Stepwise mutation of a helical minibinder against a Dabb family protein

The target was a Dabb family protein from a Chloroflexaceae bacterium; the sequence used may be a single domain of it. The family name is short for dimeric alpha/beta barrel. The binder was a helical minibinder of 79 residues. All structures and all effects on binding described here were computed, and none was measured.

Target sequence: MIRHMVLFRRHPDASDHQIAALLAMLRKLPETIPEIRSFEVANDEVGSDRSATFGLLSHFDDMAALRRYQEHPDHQAVVAHIRVLTEWSRTWDYTVETSESSETCDA

Starting binder sequence: NDEDDLEILILRLFGYAYSKKGSPEEAAKEAASRLKKIKKIDDKQKERVKRLKERMKSVAGSFGGPAEALFAVIDAVLQ

Folding the sequences together gives this model.
Amino acid sequence: MIRHMVLFRRHPDASDHQIAALLAMLRKLPETIPEIRSFEVANDEVGSDRSATFGLLSHFDDMAALRRYQEHPDHQAVVAHIRVLTEWSRTWDYTVETSESSETCDA
Amino acid sequence: NDEDDLEILILRLFGYAYSKKGSPEEAAKEAASRLKKIKKIDDKQKERVKRLKERMKSVAGSFGGPAEALFAVIDAVLQ
């Protein structure tokens, strides 16, 4: 299983309403993209100088599934919003075990 | 909030145009249809929309027809 993690820093010009709409769009992606095994979007709660603004934690069966997700038109539409509304993003992708200890293995 | 509603609409049109590569006429039609209902924007709104457009241009990379069609419709709204 592949874990896909992304951290985002909001752009200075982005309004709270625009960021909330972006998070809502992100949260709807599992409704139309079958490759998504789990998808969590959350705001940062610490708000320090080192903090991102929000992030996502997601899981896919393999690298091929992650690539199909990234190429999906609904994801591409959201990427357009991300590129406008965020100053930067950073990704972290790695293999995780699908053992019974995984909370997402049976999703 | 009227100001956020216009900018959110423009962003949705940008996402549509971005995902619809190679169809500038469809993107322009969608933008024109949705934006023609905008009655009046004040100078502050015009400035924010200009900044939003410039941001969208900087991140579009290769502009392809769909993104340029949207920008033309936005320019008409800003007049």

The site on the target combined helical residues (His17, Gln18, Ala77, Ala80, His81, Arg83, Val84 and Leu85) with the loop residues His11 and Asp13. It therefore offered a greasy patch around Ala80 and Val84, bordered by polar and charged groups.

In the starting model, helix 1 of the binder supplied Asp4, hydrogen-bonded to target His17, and Glu7, hydrogen-bonded to target Gln18. Ile8, Leu11, Phe14 and Tyr18 continued along the same helix, with Phe14 against target Ala80 and Val84 and Tyr18 hydrogen-bonded to target Arg83. Helix 3 supplied Arg51, in a salt bridge with target Asp13, along with Arg55, Met56 and Val59 near target Val84 and Arg83.

Each step applied one or more mutations to the parent, meaning the best design so far. The starting binder was the first parent.

1. With Asp4Glu, the binder was predicted to bind the target about as tightly as the parent, which was retained. Asp4, in helix 1, had contacted target His17 and hydrogen-bonded to it. Glu4 kept the negative charge on a longer side chain but held no steady contact in the model. The Asp4 contact was probably not critical to the prediction.

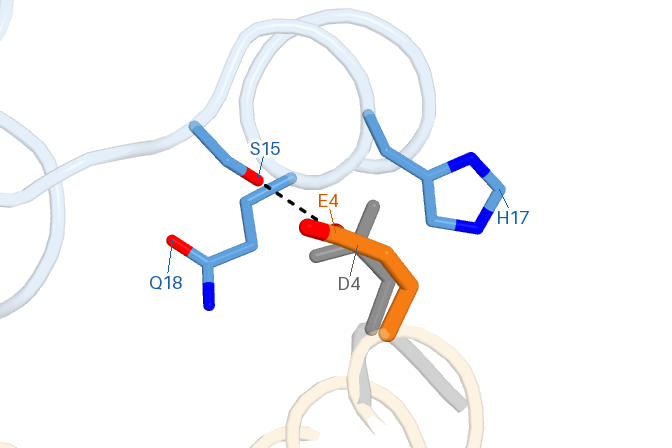
Close-up of Asp4Glu, with the old side chain in gray, the new one in orange and target residues Ser15, His17 and Gln18 in blue. In every panel, a dashed line is a polar contact in that particular model; the description keeps to bonds found in a majority of the models.

2. Predicted affinity for the target following Asp4Asn, Arg12Leu and Arg51Glu, with the parent as reference, decreased greatly, and the parent stayed. Asp4 had bonded to target His17, Arg12 had lain lightly against target Met25 and His81, and Arg51 had formed the salt bridge with target Asp13. No reliable model of the complex emerged, so the new contacts could not be read. Arg51Glu set a negative charge near the negative Asp13, a likely contributor, but the three effects were not separated.

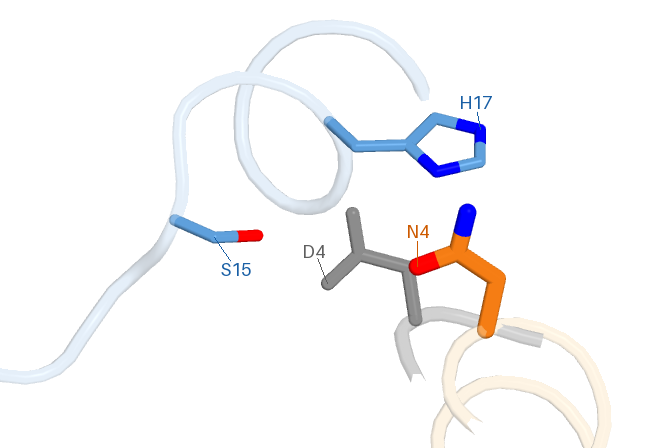
Close-up of Asp4Asn, with the variant laid onto the parent's pose and target residues Ser15 and His17 drawn.

3. The variant carrying Ile8Arg, Arg51Tyr and Arg55Leu was predicted to bind the target far less tightly than the parent, which was kept. Ile8 had rested on target His17. Arg51 had paired with target Asp13, and Arg55 had touched target His11 and Val84 while hydrogen-bonding to the backbone of Arg83 and Val84. The variant's placement on the target was uncertain. Two positive charges that served the interface were removed, which may have mattered, though no single mutation could be blamed.

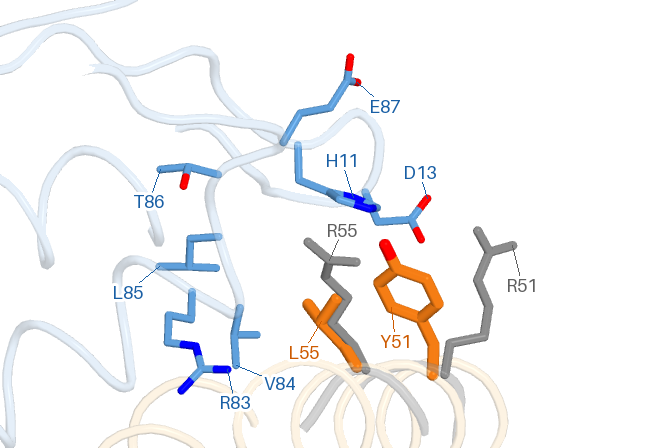
Close-up of Arg55Leu and Arg51Tyr, with the variant laid onto the parent's pose and target residues His11, Asp13, Arg83, Val84, Leu85, Thr86 and Glu87 drawn.

4. The predicted affinity of the Asp5Pro, Glu7Asp and Ile8Gln variant for the target decreased by a large margin, leaving the parent in place. All three positions were in helix 1: Asp5 grazed target His17, Glu7 hydrogen-bonded to target Gln18, and Ile8 lay against His17. The prediction gave no dependable pose for the variant. Proline tends to disrupt helices and could have disturbed this one, but the shares of the other two mutations remained unknown.

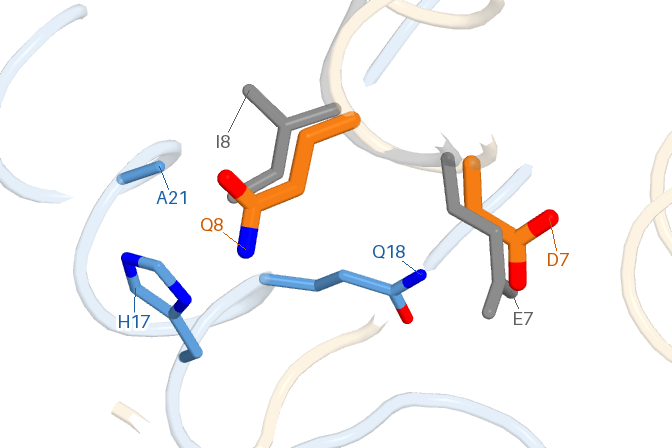
Close-up of Ile8Gln and Glu7Asp, with the variant laid onto the parent's pose and target residues His17, Gln18 and Ala21 drawn.

5. The binder was changed by Met56Ile; what followed for predicted binding was no net effect, and the parent was unchanged. Met56, in helix 3, had sat against target Val84, and Ile56 did the same. Both side chains are hydrophobic, which probably explains why one could stand in for the other.

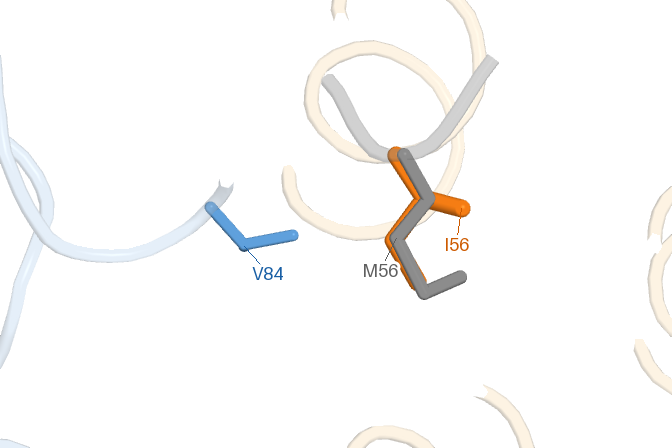
Close-up of Met56Ile beside target residue Val84.

6. Under Asp4Ala, Phe14Leu and Arg55Leu, the interface with the target was predicted to become much weaker, so the parent remained. The mutations affected the Asp4 bond to target His17, the Phe14 contact with target Ala80 and Val84, and the Arg55 hydrogen bonds to the backbone of target Arg83 and Val84. No trustworthy complex was modeled. Leucine could not replace the polar bonding of Arg55, one plausible factor among three that were not tested apart.

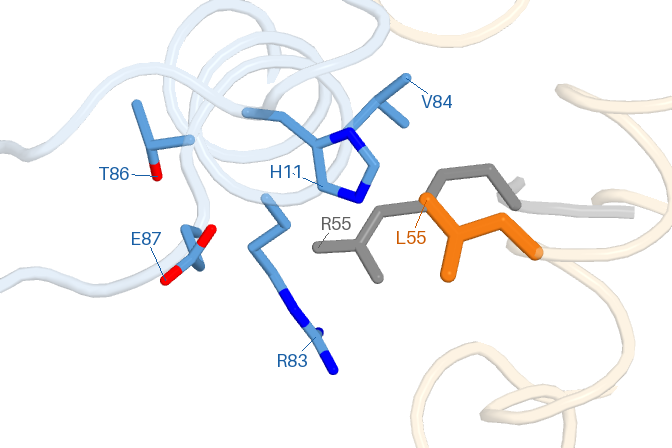
Close-up of Arg55Leu, with the variant laid onto the parent's pose and target residues His11, Arg83, Val84, Thr86 and Glu87 drawn.

7. With Gly22Ala, the binder appeared in the prediction to bind the target just as tightly, and the parent was kept. Position 22 was in a loop and had no steady contact with the target before or after the mutation. The nearby Ser19 gained a contact with target Gln76. A small change away from the interface would be expected to matter little.

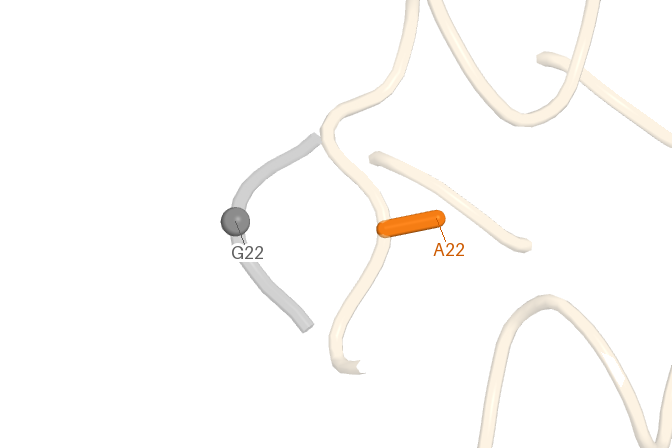
Close-up of Gly22Ala, with the old binder laid onto the new pose and no target residue near enough to be drawn.

8. Predicted affinity for the target following Arg55Glu, with the parent as reference, decreased plainly, and the parent stayed. In helix 3, Arg55 had contacted target His11 and Val84 and hydrogen-bonded to the backbone of Arg83 and Val84. The binder settled in a different pose, where Glu55 came only loosely near target His17 and Gln18. Because this mutation was made alone, the loss could be assigned to it; the reversed charge probably could not support the original contacts.

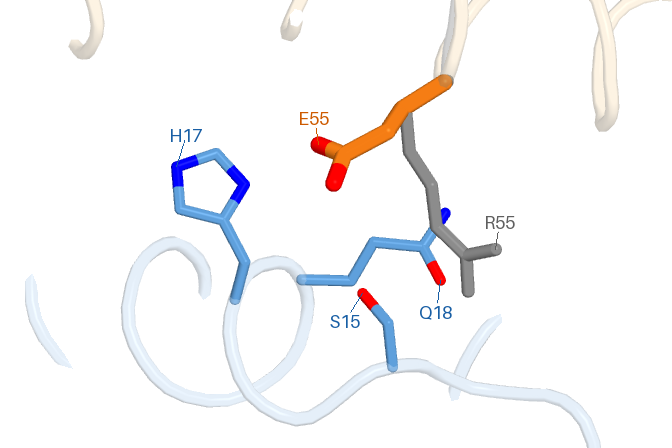
Close-up of Arg55Glu, with the old binder laid onto the new pose and target residues Ser15, His17 and Gln18 drawn.

9. The Arg12Asn variant was predicted to bind the target more tightly than the parent, and it became the new parent. Position 12 was in helix 1, where Arg12 had only light contact with target Met25 and His81. Asn12 touched the same two residues just as lightly. The contacts therefore did not explain the gain.

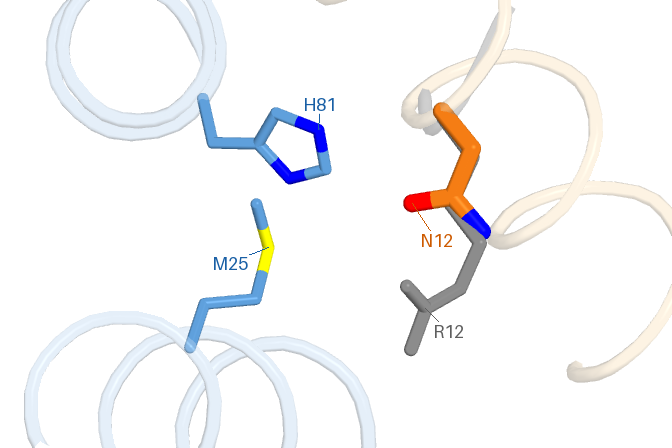
Close-up of Arg12Asn beside target residues Met25 and His81.

10. The Ile8Leu variant's predicted affinity for the target decreased, and the Asn12 parent was retained. Ile8 had contacted target His17; Leu8 reached His17, Gln18 and Ala21. Elsewhere, Arg55 lost a hydrogen bond to the backbone of target Thr86. The wider contact at position 8 did not bring better predicted binding, and the lost bond may have been part of the reason.

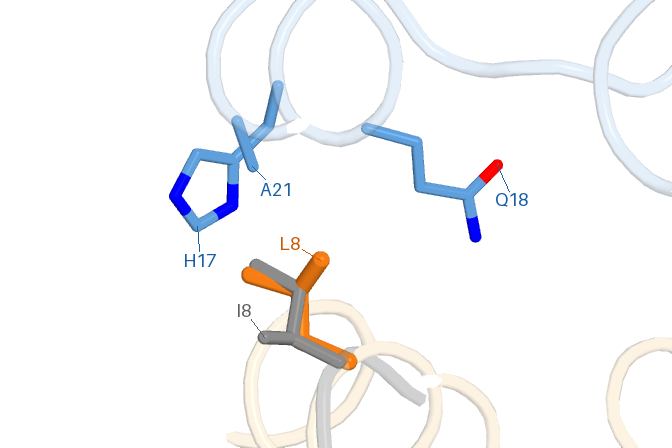
Close-up of Ile8Leu beside target residues His17, Gln18 and Ala21.

11. The binder was changed by Asn12Arg, Gly15Ala and Val77Leu; what followed for predicted binding was impairment, and the parent stayed. Arg12 grazed only target His81, while Ala15 gained a contact with target Ala77. Position 77, in helix 4, had no steady target contact either way. Leu11 lost its contact with target Gln18 and its backbone hydrogen bond to His81. Asn12Arg undid the mutation of step 9, which fits the decline, but the other two changes kept the cause open.

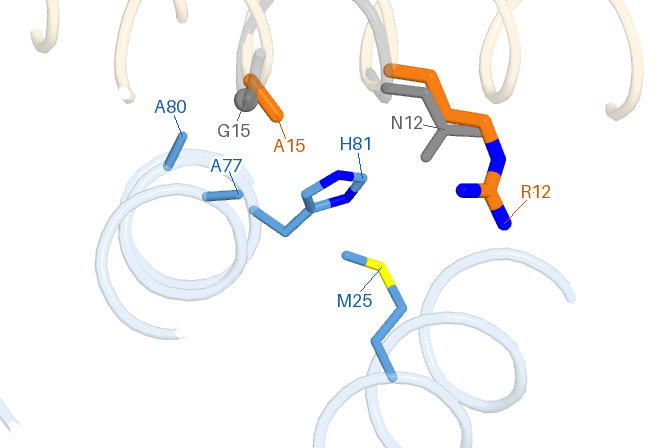
Close-up of Gly15Ala and Asn12Arg beside target residues Met25, Ala77, Ala80 and His81.

12. Under Asp4Glu, Gly15Ala and Ala67Phe, the interface with the target was predicted to become stronger, and this variant became the parent. Glu4 kept the contact with target His17, and Ala15 gained one with target Ala77. Position 67, in helix 4, lacked steady target contact before and after. Asn12 gained a hydrogen bond to target His81 and Arg51 a contact with Asp13, whereas Leu11 lost its backbone bond to His81 and Arg55 its bond to the backbone of Arg83. The added methyl group of Ala15 may have helped, but credit could not be divided among the three.

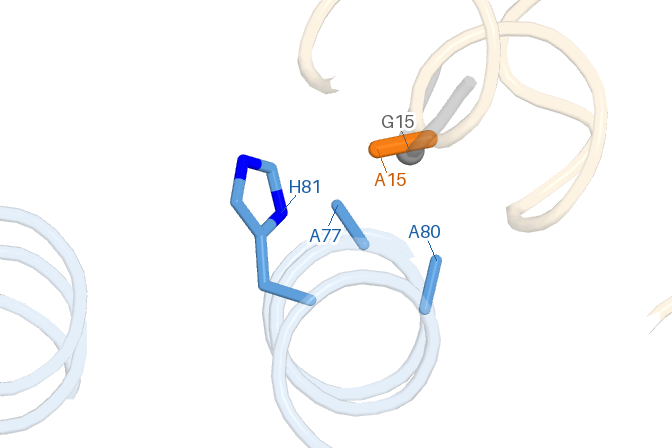
Close-up of Gly15Ala beside target residues Ala77, Ala80 and His81.

13. With Glu4His, Tyr18Phe and Arg48His, the binder was predicted to bind the target far less tightly, and the parent remained. His4 still contacted target His17. Phe18 stayed against target Val79 and Ala80 but, lacking the hydroxyl group, lost the hydrogen bond to Arg83. His48 lost the bond that Arg48, in helix 3, had made to the backbone of target Asp13. New hydrogen bonds from Arg55 and the Val59 backbone to Arg83 did not offset the decline. The two lost polar contacts were likely contributors, with their shares unresolved.

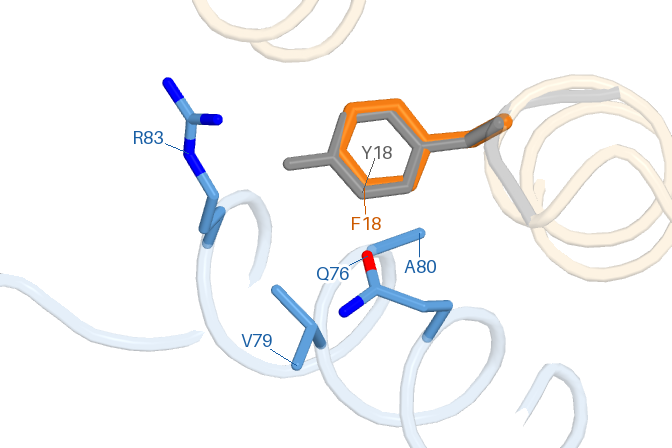
Close-up of Tyr18Phe beside target residues Gln76, Val79, Ala80 and Arg83.

14. Predicted affinity for the target following Met56Arg, with the parent as reference, decreased greatly; the parent was kept. Met56 had rested on target Val84, and the variant gave no reliable pose. This was a single mutation, so the decline belonged to it. A charged side chain was probably a poor substitute at a hydrophobic contact where isoleucine had been tolerated in step 5.

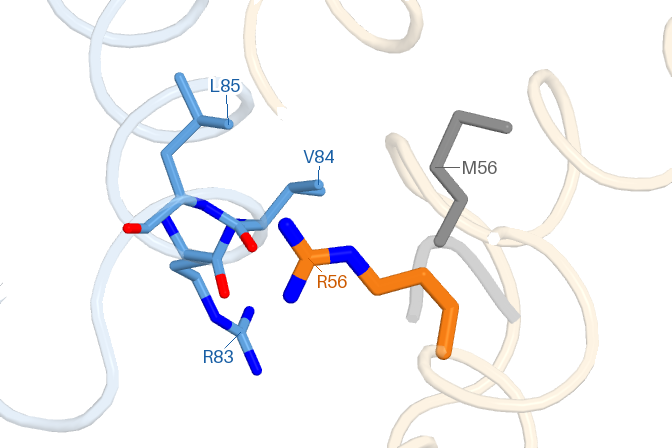
Close-up of Met56Arg, with the variant laid onto the parent's pose and target residues Arg83, Val84 and Leu85 drawn.

15. The Arg48Glu variant was predicted to bind the target far less tightly than the parent, which stayed in place. Arg48 had hydrogen-bonded to the backbone of target Asp13; Glu48 came only loosely near Asp13, Ser15 and Gln18. The salt bridge between Arg51 and Asp13 was also lost, despite new contacts from Asp5 to target His17 and from Ile8 to Ala21. A negative charge placed near Asp13 was probably unfavorable.

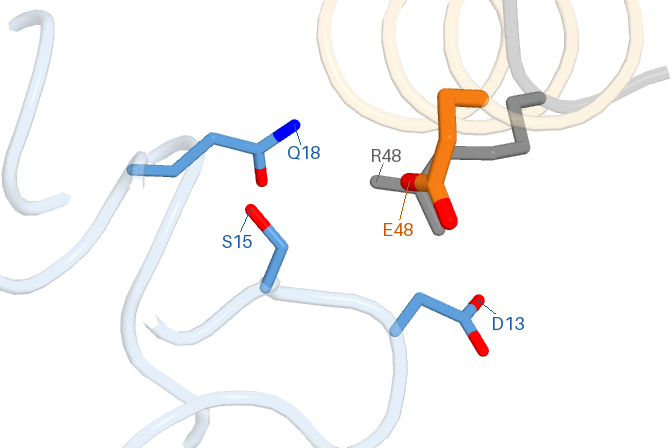
Close-up of Arg48Glu beside target residues Asp13, Ser15 and Gln18.

16. The predicted affinity of the Leu52Arg, Arg55Gln and Met56Gln variant for the target decreased by a large margin, and the parent was retained. The binder adopted a different pose. Arg52 contacted target His17, Gln55 lost the contacts of Arg55 with His11 and the Val84 backbone, and Gln56 exchanged Val84 for Ser15 and the backbone of Asp13. Loss of the charge at 55 and the hydrophobic chain at 56 may both have counted, but they were not isolated.

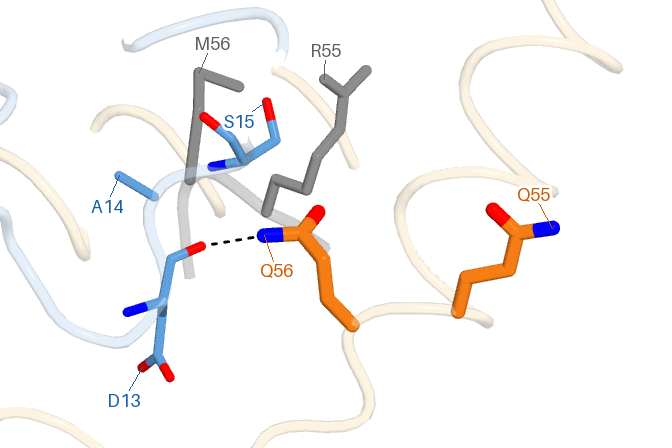
Close-up of Met56Gln and Arg55Gln, with the old binder laid onto the new pose and target residues Asp13, Ala14 and Ser15 drawn.

The best design overall was the parent set at step 12, with Asp4Glu, Arg12Asn, Gly15Ala and Ala67Phe relative to the start. It was predicted to bind far better than the starting binder.

Final binder sequence: NDEEDLEILILNLFAYAYSKKGSPEEAAKEAASRLKKIKKIDDKQKERVKRLKERMKSVAGSFGGPFEALFAVIDAVLQ

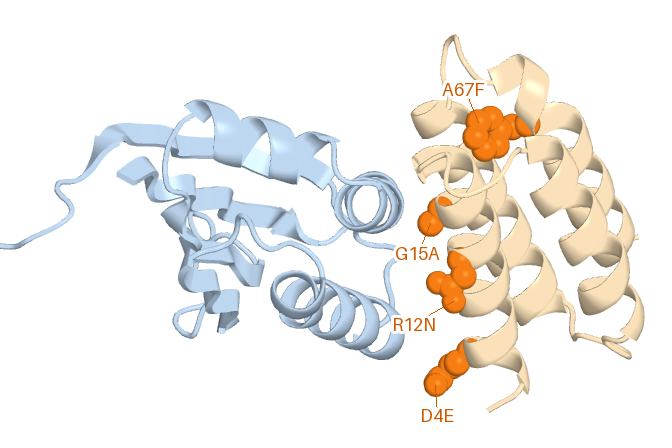
The whole final complex, with the target in pale blue, the binder in pale orange and the side chains that differ from the start as orange spheres.

What this target wants from a binder

The predictions favored a hydrophobic center with a positively charged flank. At binder position 56, facing target Val84, methionine and isoleucine served equally, while arginine alone was strongly unfavorable. Phe14 and Leu11 shared this greasy region, although leucine at 14 was tried only within a group. Position 8 favored isoleucine over leucine, so more contacts did not guarantee a better prediction.

Near target Asp13, the predictions favored Arg48 and Arg51. Glutamate at 48 was strongly unfavorable by itself; the replacements at 51 failed only in combinations. Arg55 also appeared valuable: glutamate there weakened predicted binding on its own, and leucine and glutamine appeared only in groups that fared far worse.

In helix 1, an acidic residue at position 4 suited the His17 region, with aspartate and glutamate interchangeable when tested alone. Tyr18 combined aromatic contact with a hydrogen bond to target Arg83, though its value was not isolated. Asparagine was favored over arginine at 12 for reasons the contacts left unclear. The benefits of Ala15 and Phe67 remained unproven individually.

The main things to avoid were negative charge facing Asp13, charge against Val84, and loss of the arginine at position 55.